# Minibinder variants against a Chryseobacterium CdiI immunity protein

The target is a CdiI immunity protein domain-containing protein from Chryseobacterium, possibly a single domain of it. The binder is a helical minibinder of 94 residues.

Target sequence: METQITEVNRIIDTYLNFEFLSAIDEGQYKETVIEFFKNMDQLKARGLDKNDEFIRFINEIYYDRSEKFEEHPVYEERIQTVFSEITEYCSPPYFWTTPLEVYLKNKWGLLVNDDI

Starting binder: PSLVERLLEIRSKVDPKKFYMLMFRLHQVLLVASERGPEKLEEAIEKMEESLKKFIEKNEEQREMLEEVFDELVELAKEDIKEWLEVLDKFLRQ

Here is the predicted structure of the unmutated complex.
């Protein structure tokens, strides 16, 4: 039963697919980042971690999509930024060890439940 | 200086965001290609050479330094891909 990796794949296909991630403006991208990490956080709470299987899966997706990068630098930047966070090629705070709202605020400057 | 240290020197003299994006792409692509087999790795190394050449063309003021370090990176990938991957991993975690 590979349910967590299957759910990760679905989350990536939903929020980080080429057509969507290439087309949205910066405000929509910020909302997408919030939703992506909210969904990943639910899996984190259920025991998903950055083990070798997860890392390998992310690497394979990145490799498969890399053919688009030369012609689509905005897409490369956006997906690389997100993928570097979930594989921890980044500086602190880390998604995997930081409460979601603190992570989004301190890494991304984003607020989950903004009443403004 | 170590190869990691020479990559850090490049970072200090070029656009650090663009350099990191290139190095991250190369690392991830060669990692997977190396696992797919020698033909895929050879293809990835050839693509890496072209990407590195384009980066040099966009950073002409640093050409001599870039050519020296990038030639060494390409040779390392051909001779010892495991060590190449370790060098890039160390750089990207800085």
């Amino acid at each position: 039963m590979e349910t967590q990796i299957t759910e990760v794949n679905r989350i990536i296909d939903t929020y980080l697919n080429f057509e969507f991630l290439s087309a949205i403006d910066e405000g929509q991208y910020k909302e997408t980042v919030i939703e992506f990490f909210k969904n990943m956080d639910q899996l984190k709470a259920r025991g998903l971690d950055k083990n070798d299987e997860f890392i390998r899966f992310i690497n394979e997706i990145y490799y498969d999509r890399s053919e688009k990068f030369e012609e689509h630098p905005v897409y490369e930047e956006r997906i690389q930024t997100v993928f570097s966070e979930i594989t921890e090629y980044c500086s602190p705070p880390y998604f995997w060890t930081t409460p979601l709202e603190v992570y989004l605020k301190n890494k991304w400057g984003l607020l989950v439940n903004d009443d403004i | 200086p170590s190869l990691v240290e020479r990559l850090l020197e490049i970072r200090s003299k070029v656009d650090p965001k663009k350099f990191y994006m290139l190095m991250f792409r190369l690392h991830q692509v060669l990692l997977v290609a190396s696992e797919r087999g020698p033909e895929k790795l050879e293809e990835a190394i050839e693509k890496m050479e072209e990407s590195l050449k384009k980066f040099i063309e966009k950073n002409e003021e640093q050409r001599e330094m870039l050519e020296e370090v990038f030639d060494e990176l390409v040779e390392l990938a051909k001779e010892d891909i495991k060590e190449w991957l370790e060098v890039l991993d160390k750089f990207l975690r800085q």

The site is mostly helical and mixes aromatic target residues (Y62, Y63, F69, F83) with acidic ones (E60, D64, E70, E76, E77) and neutral polar ones such as N59 and Q80. A target loop adds E88 and Y89. Binder helix 2 lies along the helical part, helix 5 meets the loop, and helix 3 contributes K54.

All structures and outcomes here are computed predictions, untested by experiment. Each variant is made from and compared with the parent sequence, the best design up to that point.

1. The R36M, R93F variant is predicted to bind worse than the parent sequence. On binder helix 2, R36 forms salt bridges with target E60 and D64 and rests against Y63, whereas M36 holds no stable contact. On helix 5, F93 lies against target Y89 as the arginine does. The bridge from binder K54 to target E70 also goes. Lost charge pairing is a plausible cause, though the two replacements are not separated.

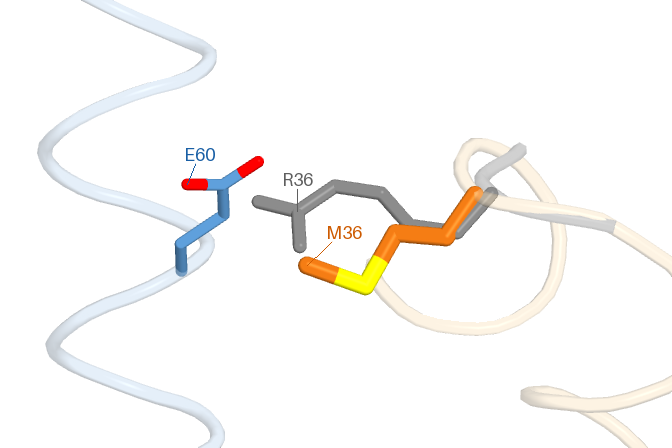
R36M near target E60, with the old binder overlaid on the new pose; close-ups show the old side chain in gray, the new one in orange and target residues in blue. Each close-up shows one of several predicted models, with close polar atoms joined by dashes; a bond that most other predictions lack is treated as absent in the text.

2. Variant V29W, L92F behaves in the model as a binder roughly equivalent to the parent sequence, and is not kept. W29, on helix 2, stays against target Y63 and adds a hydrogen bond to S66. F92, on helix 5, stays against target Y89 and adds a backbone hydrogen bond with S91. These gains may be offset as binder D89 and R93 lose target Y89, and binder R25 loses F69.

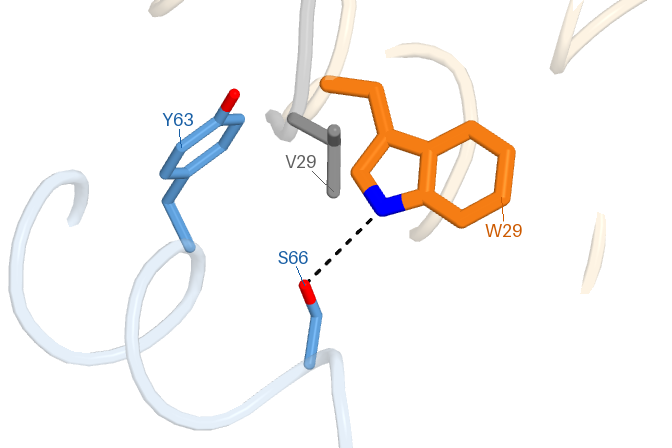
V29W beside target Y63 and S66.

3. Against the parent sequence, the R25I, K40R variant loses heavily on predicted affinity. R25, on helix 2, lies against target F69 and pairs with E76, while K40, on helix 3, only grazes target Y63. The variant cannot be placed reliably, so its contacts are unknown. Isoleucine cannot form a salt bridge, which makes R25I the likelier cause.

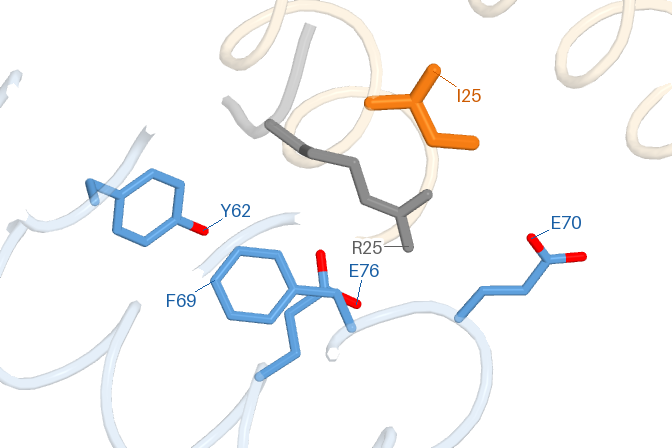
R25I, overlaid on the earlier design's pose, near target F69 and E76.

4. The binder is altered by R36S, and its modelled grip on the target is greatly loosened. Serine is short and neutral, and retains neither the bridges to target E60 and D64 nor the contact with Y63. This single replacement suggests that the acidic patch calls for a long, positive side chain.

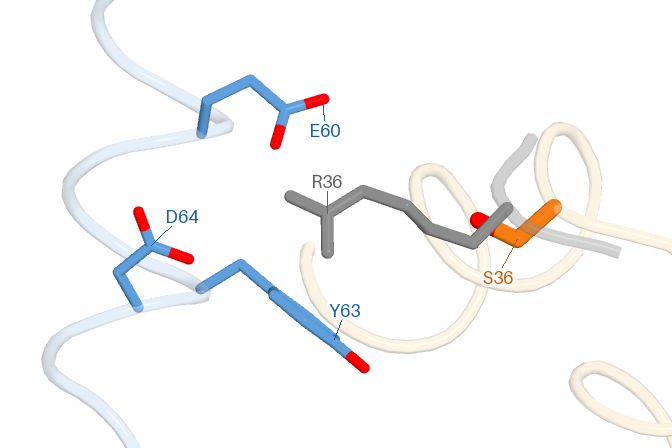
R36S with target E60, Y63 and D64.

5. For L92Q, the prediction is a large loss in affinity. Glutamine still touches target Y89 and adds a hydrogen bond to the backbone of T87. Helix 2 gains some contacts, but binder K17 loses target E77 and binder M21 loses E76. A polar group here may shift the binder at the expense of that acidic edge.

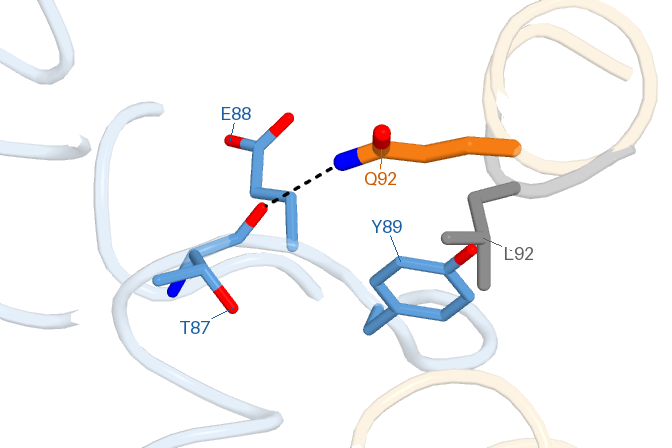
L92Q near target T87 and Y89, with the old binder overlaid on the new pose.

6. Predicted affinity after F24S stands far below that of the parent sequence. The F24 ring, on helix 2, sits among target Y62, Q80, S84 and Y89, whereas serine only brushes Q80 and S84. Binder D89 and R93 also let go of target Y89. The ring appears to fill a space linking the target's helices to its loop.

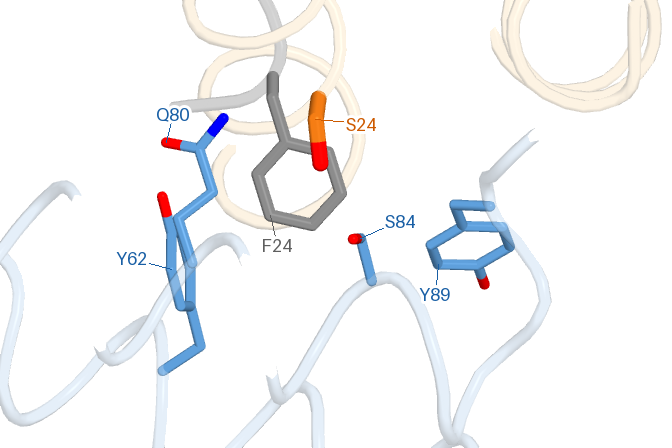
F24S among target Y62, Q80, S84 and Y89.

7. The V29Y variant is predicted to bind far worse than the parent sequence. Tyrosine lies against target Y63 just as valine does, so the contacts do not explain the result. Bulk alone is a poor explanation, since the larger tryptophan is tolerated alongside L92F in variant 2.

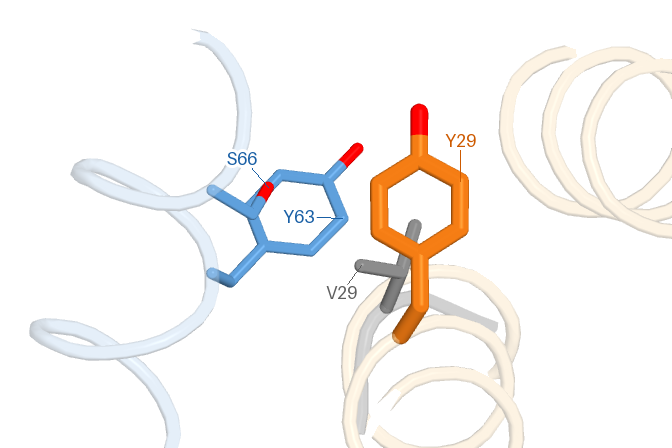
V29Y beside target Y63 and S66.

8. Variant L92K behaves in the model as a compromised binder. Like glutamine, lysine keeps target Y89 and hydrogen-bonds to the T87 backbone. Despite new contacts elsewhere, binder K17, M21 and R25 lose their packing with target E77, E76 and F69, respectively. The two polar replacements together suggest that position 92 is better left hydrophobic.

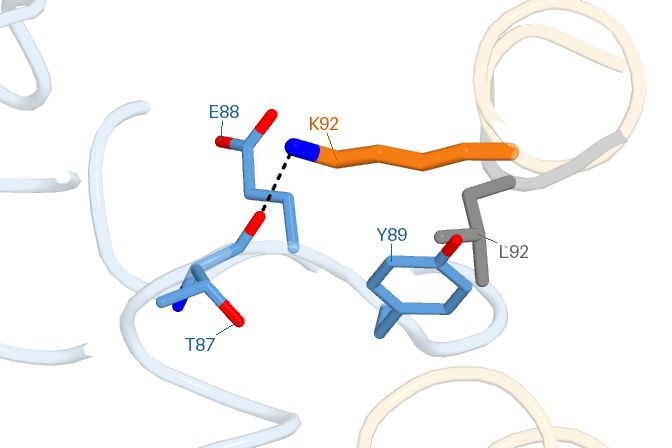
L92K near target T87 and Y89, with the old binder overlaid on the new pose.

9. Against the parent sequence, the F24S, Q28M variant loses badly on predicted affinity. S24 retains only target Q80, now with a hydrogen bond. M28, a turn further along helix 2, keeps the glutamine's contact with target Y62 and extends to F83, S84 and Y89. It thus reaches several of the ring's former partners, but apparently cannot stand in for it.

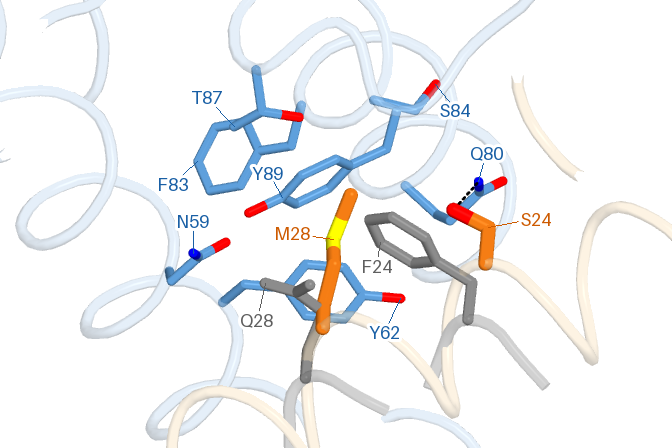
Q28M and F24S near target Y62, Q80, F83, S84 and Y89.

10. The binder is altered by M21Y, and its predicted hold on the target is much weakened. M21, on helix 2, lies along target E76, E77 and Q80, with a backbone hydrogen bond to Q80. No dependable pose emerges for the variant. A rigid ring may not fit where flexible methionine does.

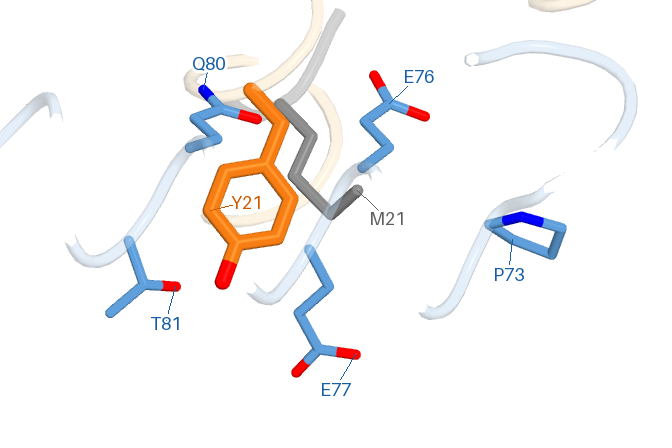
M21Y near target E76, E77 and Q80.

11. The prediction for R25K, L92F is a steep drop in affinity. K25 preserves the salt bridge to target E76 but not the contact with F69, and F92 stays against target Y89. Binder K17, M21 and D89 each lose a contact. Since L92F is tolerated alongside V29W, suspicion falls on the lysine, although this pair does not isolate it.

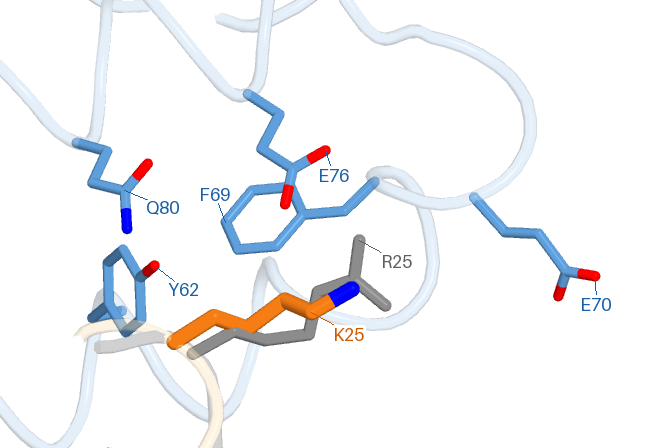
R25K with target F69 and E76.

12. Computed affinity after R25M, V32S stands far below that of the parent sequence. Methionine removes the charge that pairs with target E76. Serine removes the small hydrophobic group on helix 2 that meets target N59 and Y63. The variant's placement is too uncertain to show new contacts, and either replacement could be responsible.

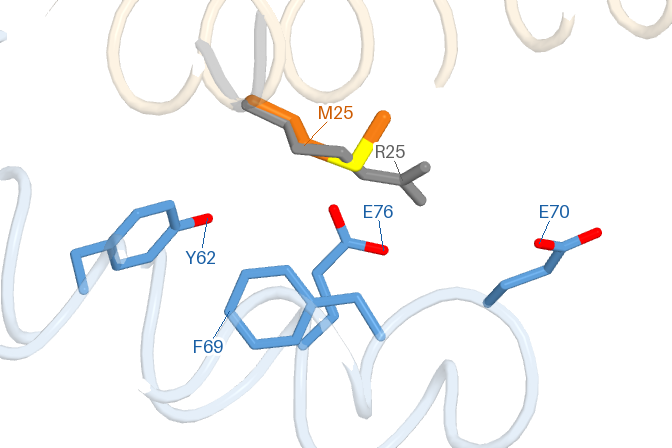
R25M, overlaid on the earlier design's pose, near target F69 and E76.

13. The R25Y variant is predicted to bind much worse than the parent sequence. Tyrosine keeps target F69 and adds S66, but has no salt bridge to E76. Lysine in variant 11 keeps the bridge and loses F69. The inference is that this position needs both charge and packing, which arginine's flat, positive tip and long stem can supply.

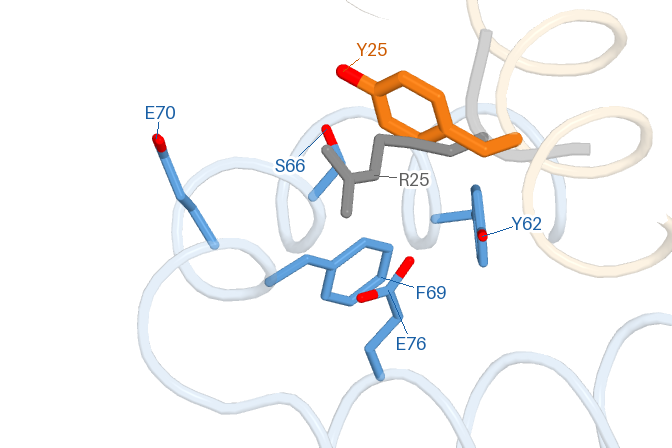
R25Y with target S66, F69 and E76.

14. Variant L31F, V32R behaves in the model as a weaker binder. On helix 2, F31 settles against target N59, which leucine hardly reaches. R32 keeps target Y63, meets E60, and hydrogen-bonds to N59 and the R56 backbone. It also brings its positive charge close to target R56. That repulsion may outweigh the added contacts, though the effect of F31 is not separated.

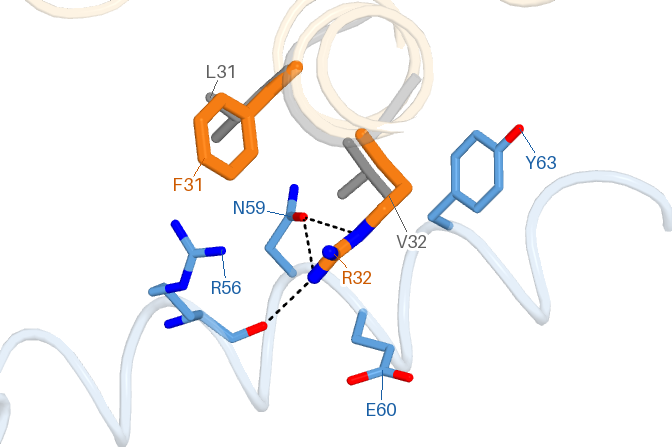
V32R and L31F near target R56, N59, E60 and Y63.

15. Against the parent sequence, the Q28E, A33Q variant loses on predicted affinity. E28 keeps target Y62 and adds N59, while Q33, also on helix 2, rests on target Y63, which alanine only skims. Binder K17 trades its bridge to target E77 for hydrogen bonds to Q80 and T81, and binder R36 loses D64. Extra negative charge may suit this acidic surface poorly, but neither replacement is tested alone.

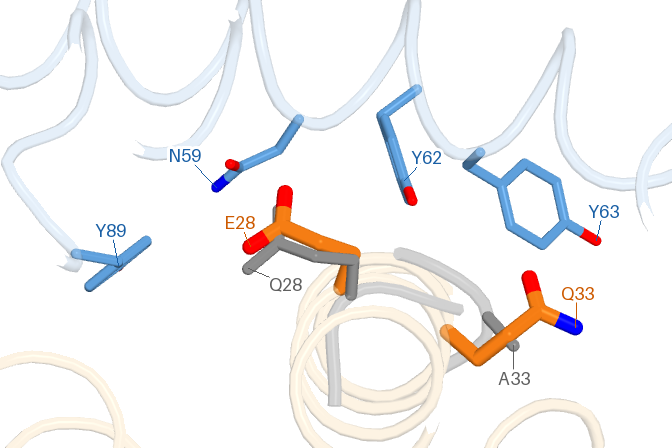
Q28E and A33Q near target N59, Y62 and Y63.

16. The binder is altered by Q28N, and its modelled grip on the target is tightened. Where glutamine only lies against target Y62, asparagine touches both Y62 and Y63 and hydrogen-bonds to the backbone of N59 and Y63. One methylene shorter, it seems to place its amide well for the target's main chain. Binder Y20 also gains contact with target Q80, while binder M21 loses its hydrogen bond there. This variant becomes the parent sequence.

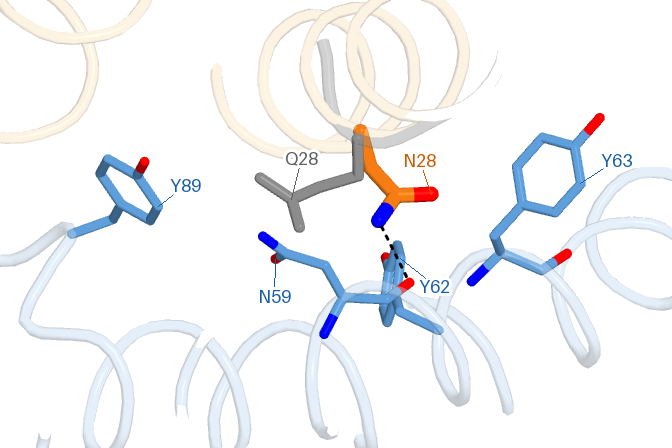
Q28N with target N59, Y62 and Y63.

17. For K17Y, Y20S, the prediction is a loss in affinity. Both positions are on helix 2. In the current parent sequence, K17 touches target E77, and Y20 lies against target Q80 and hydrogen-bonds to the Y89 backbone. Neither new residue holds a stable contact, and binder N28 loses its bond to target Y63. The missing ring at 20 may contribute, but the pair leaves this open.

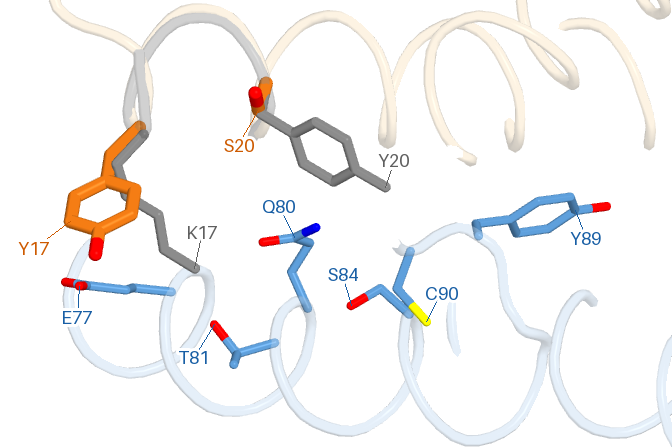
K17Y and Y20S near target E77, Q80 and Y89.

18. Predicted affinity after R93M stands about level with that of the parent sequence, which is retained. Methionine keeps the contact with target Y89 but gives up arginine's hydrogen bond to the E88 backbone, and a few helix 2 contacts shift. Position 93 appears not to need a charge.

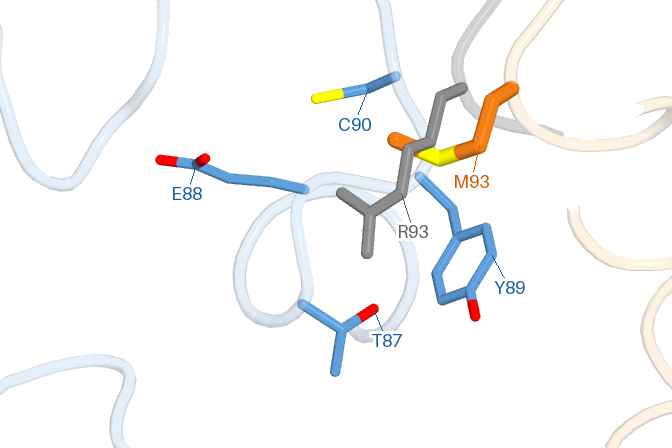
R93M beside target E88 and Y89.

19. The K17Q, Y20F variant is predicted to bind better than the parent sequence and replaces it. Q17 makes no lasting target contact. F20 stays against target Q80 but, lacking the hydroxyl, loses the bond to the Y89 backbone. Binder R93 also loses its bond to target E88. These losses do not explain the gain, and neither replacement can be credited alone. Comparison with variant 17 hints that the ring at 20 matters more than its hydroxyl.

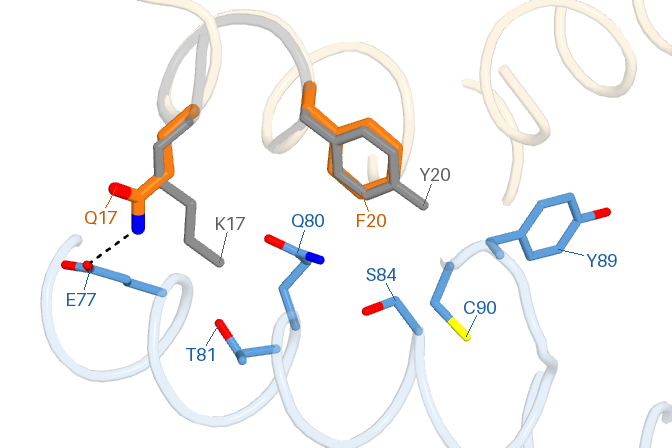
Y20F and K17Q near target E77, Q80 and Y89.

The best design overall is variant 19, carrying K17Q, Y20F and Q28N. It is predicted to bind far better than the starting binder, and its interface is modelled with confidence.

Final binder: PSLVERLLEIRSKVDPQKFFMLMFRLHNVLLVASERGPEKLEEAIEKMEESLKKFIEKNEEQREMLEEVFDELVELAKEDIKEWLEVLDKFLRQ

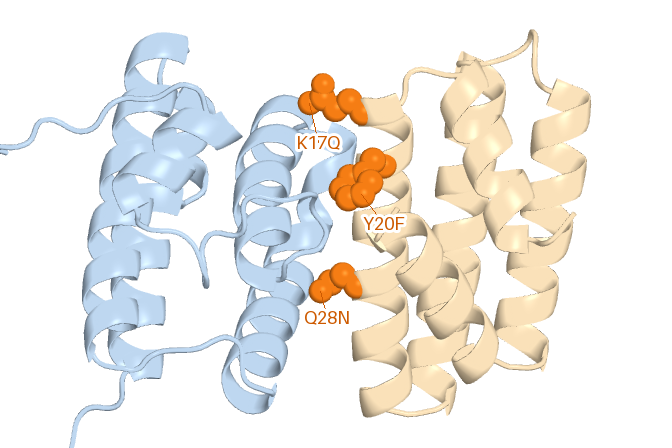
The whole final complex, with the target in pale blue, the binder in pale orange and the side chains that differ from the start as orange spheres.

The predictions favor an interface carried by binder helix 2. Position 24 suits an aromatic ring among target Y62, Q80, F83, S84 and Y89, and position 28 a short amide that reaches the backbone of target N59 and Y63. Arginine is favored at 25, against target F69 and E76, and at 36, against target E60 and Y63. The best design also has flexible methionine at 21, phenylalanine at 20 beside target Q80, and valines at 29 and 32 against target Y63. On helix 5, a hydrophobic residue is favored at 92 against target Y89, while 93 accepts arginine or methionine.

The predictions argue against shrinking F24, replacing R25 or R36, placing tyrosine at 21 or 29, or making 92 polar. More tentatively, they disfavor a positive charge at 32, near target R56, and a negative one at 28. Added hydrogen bonds are no guarantee of higher predicted affinity, particularly when established contacts are lost in exchange.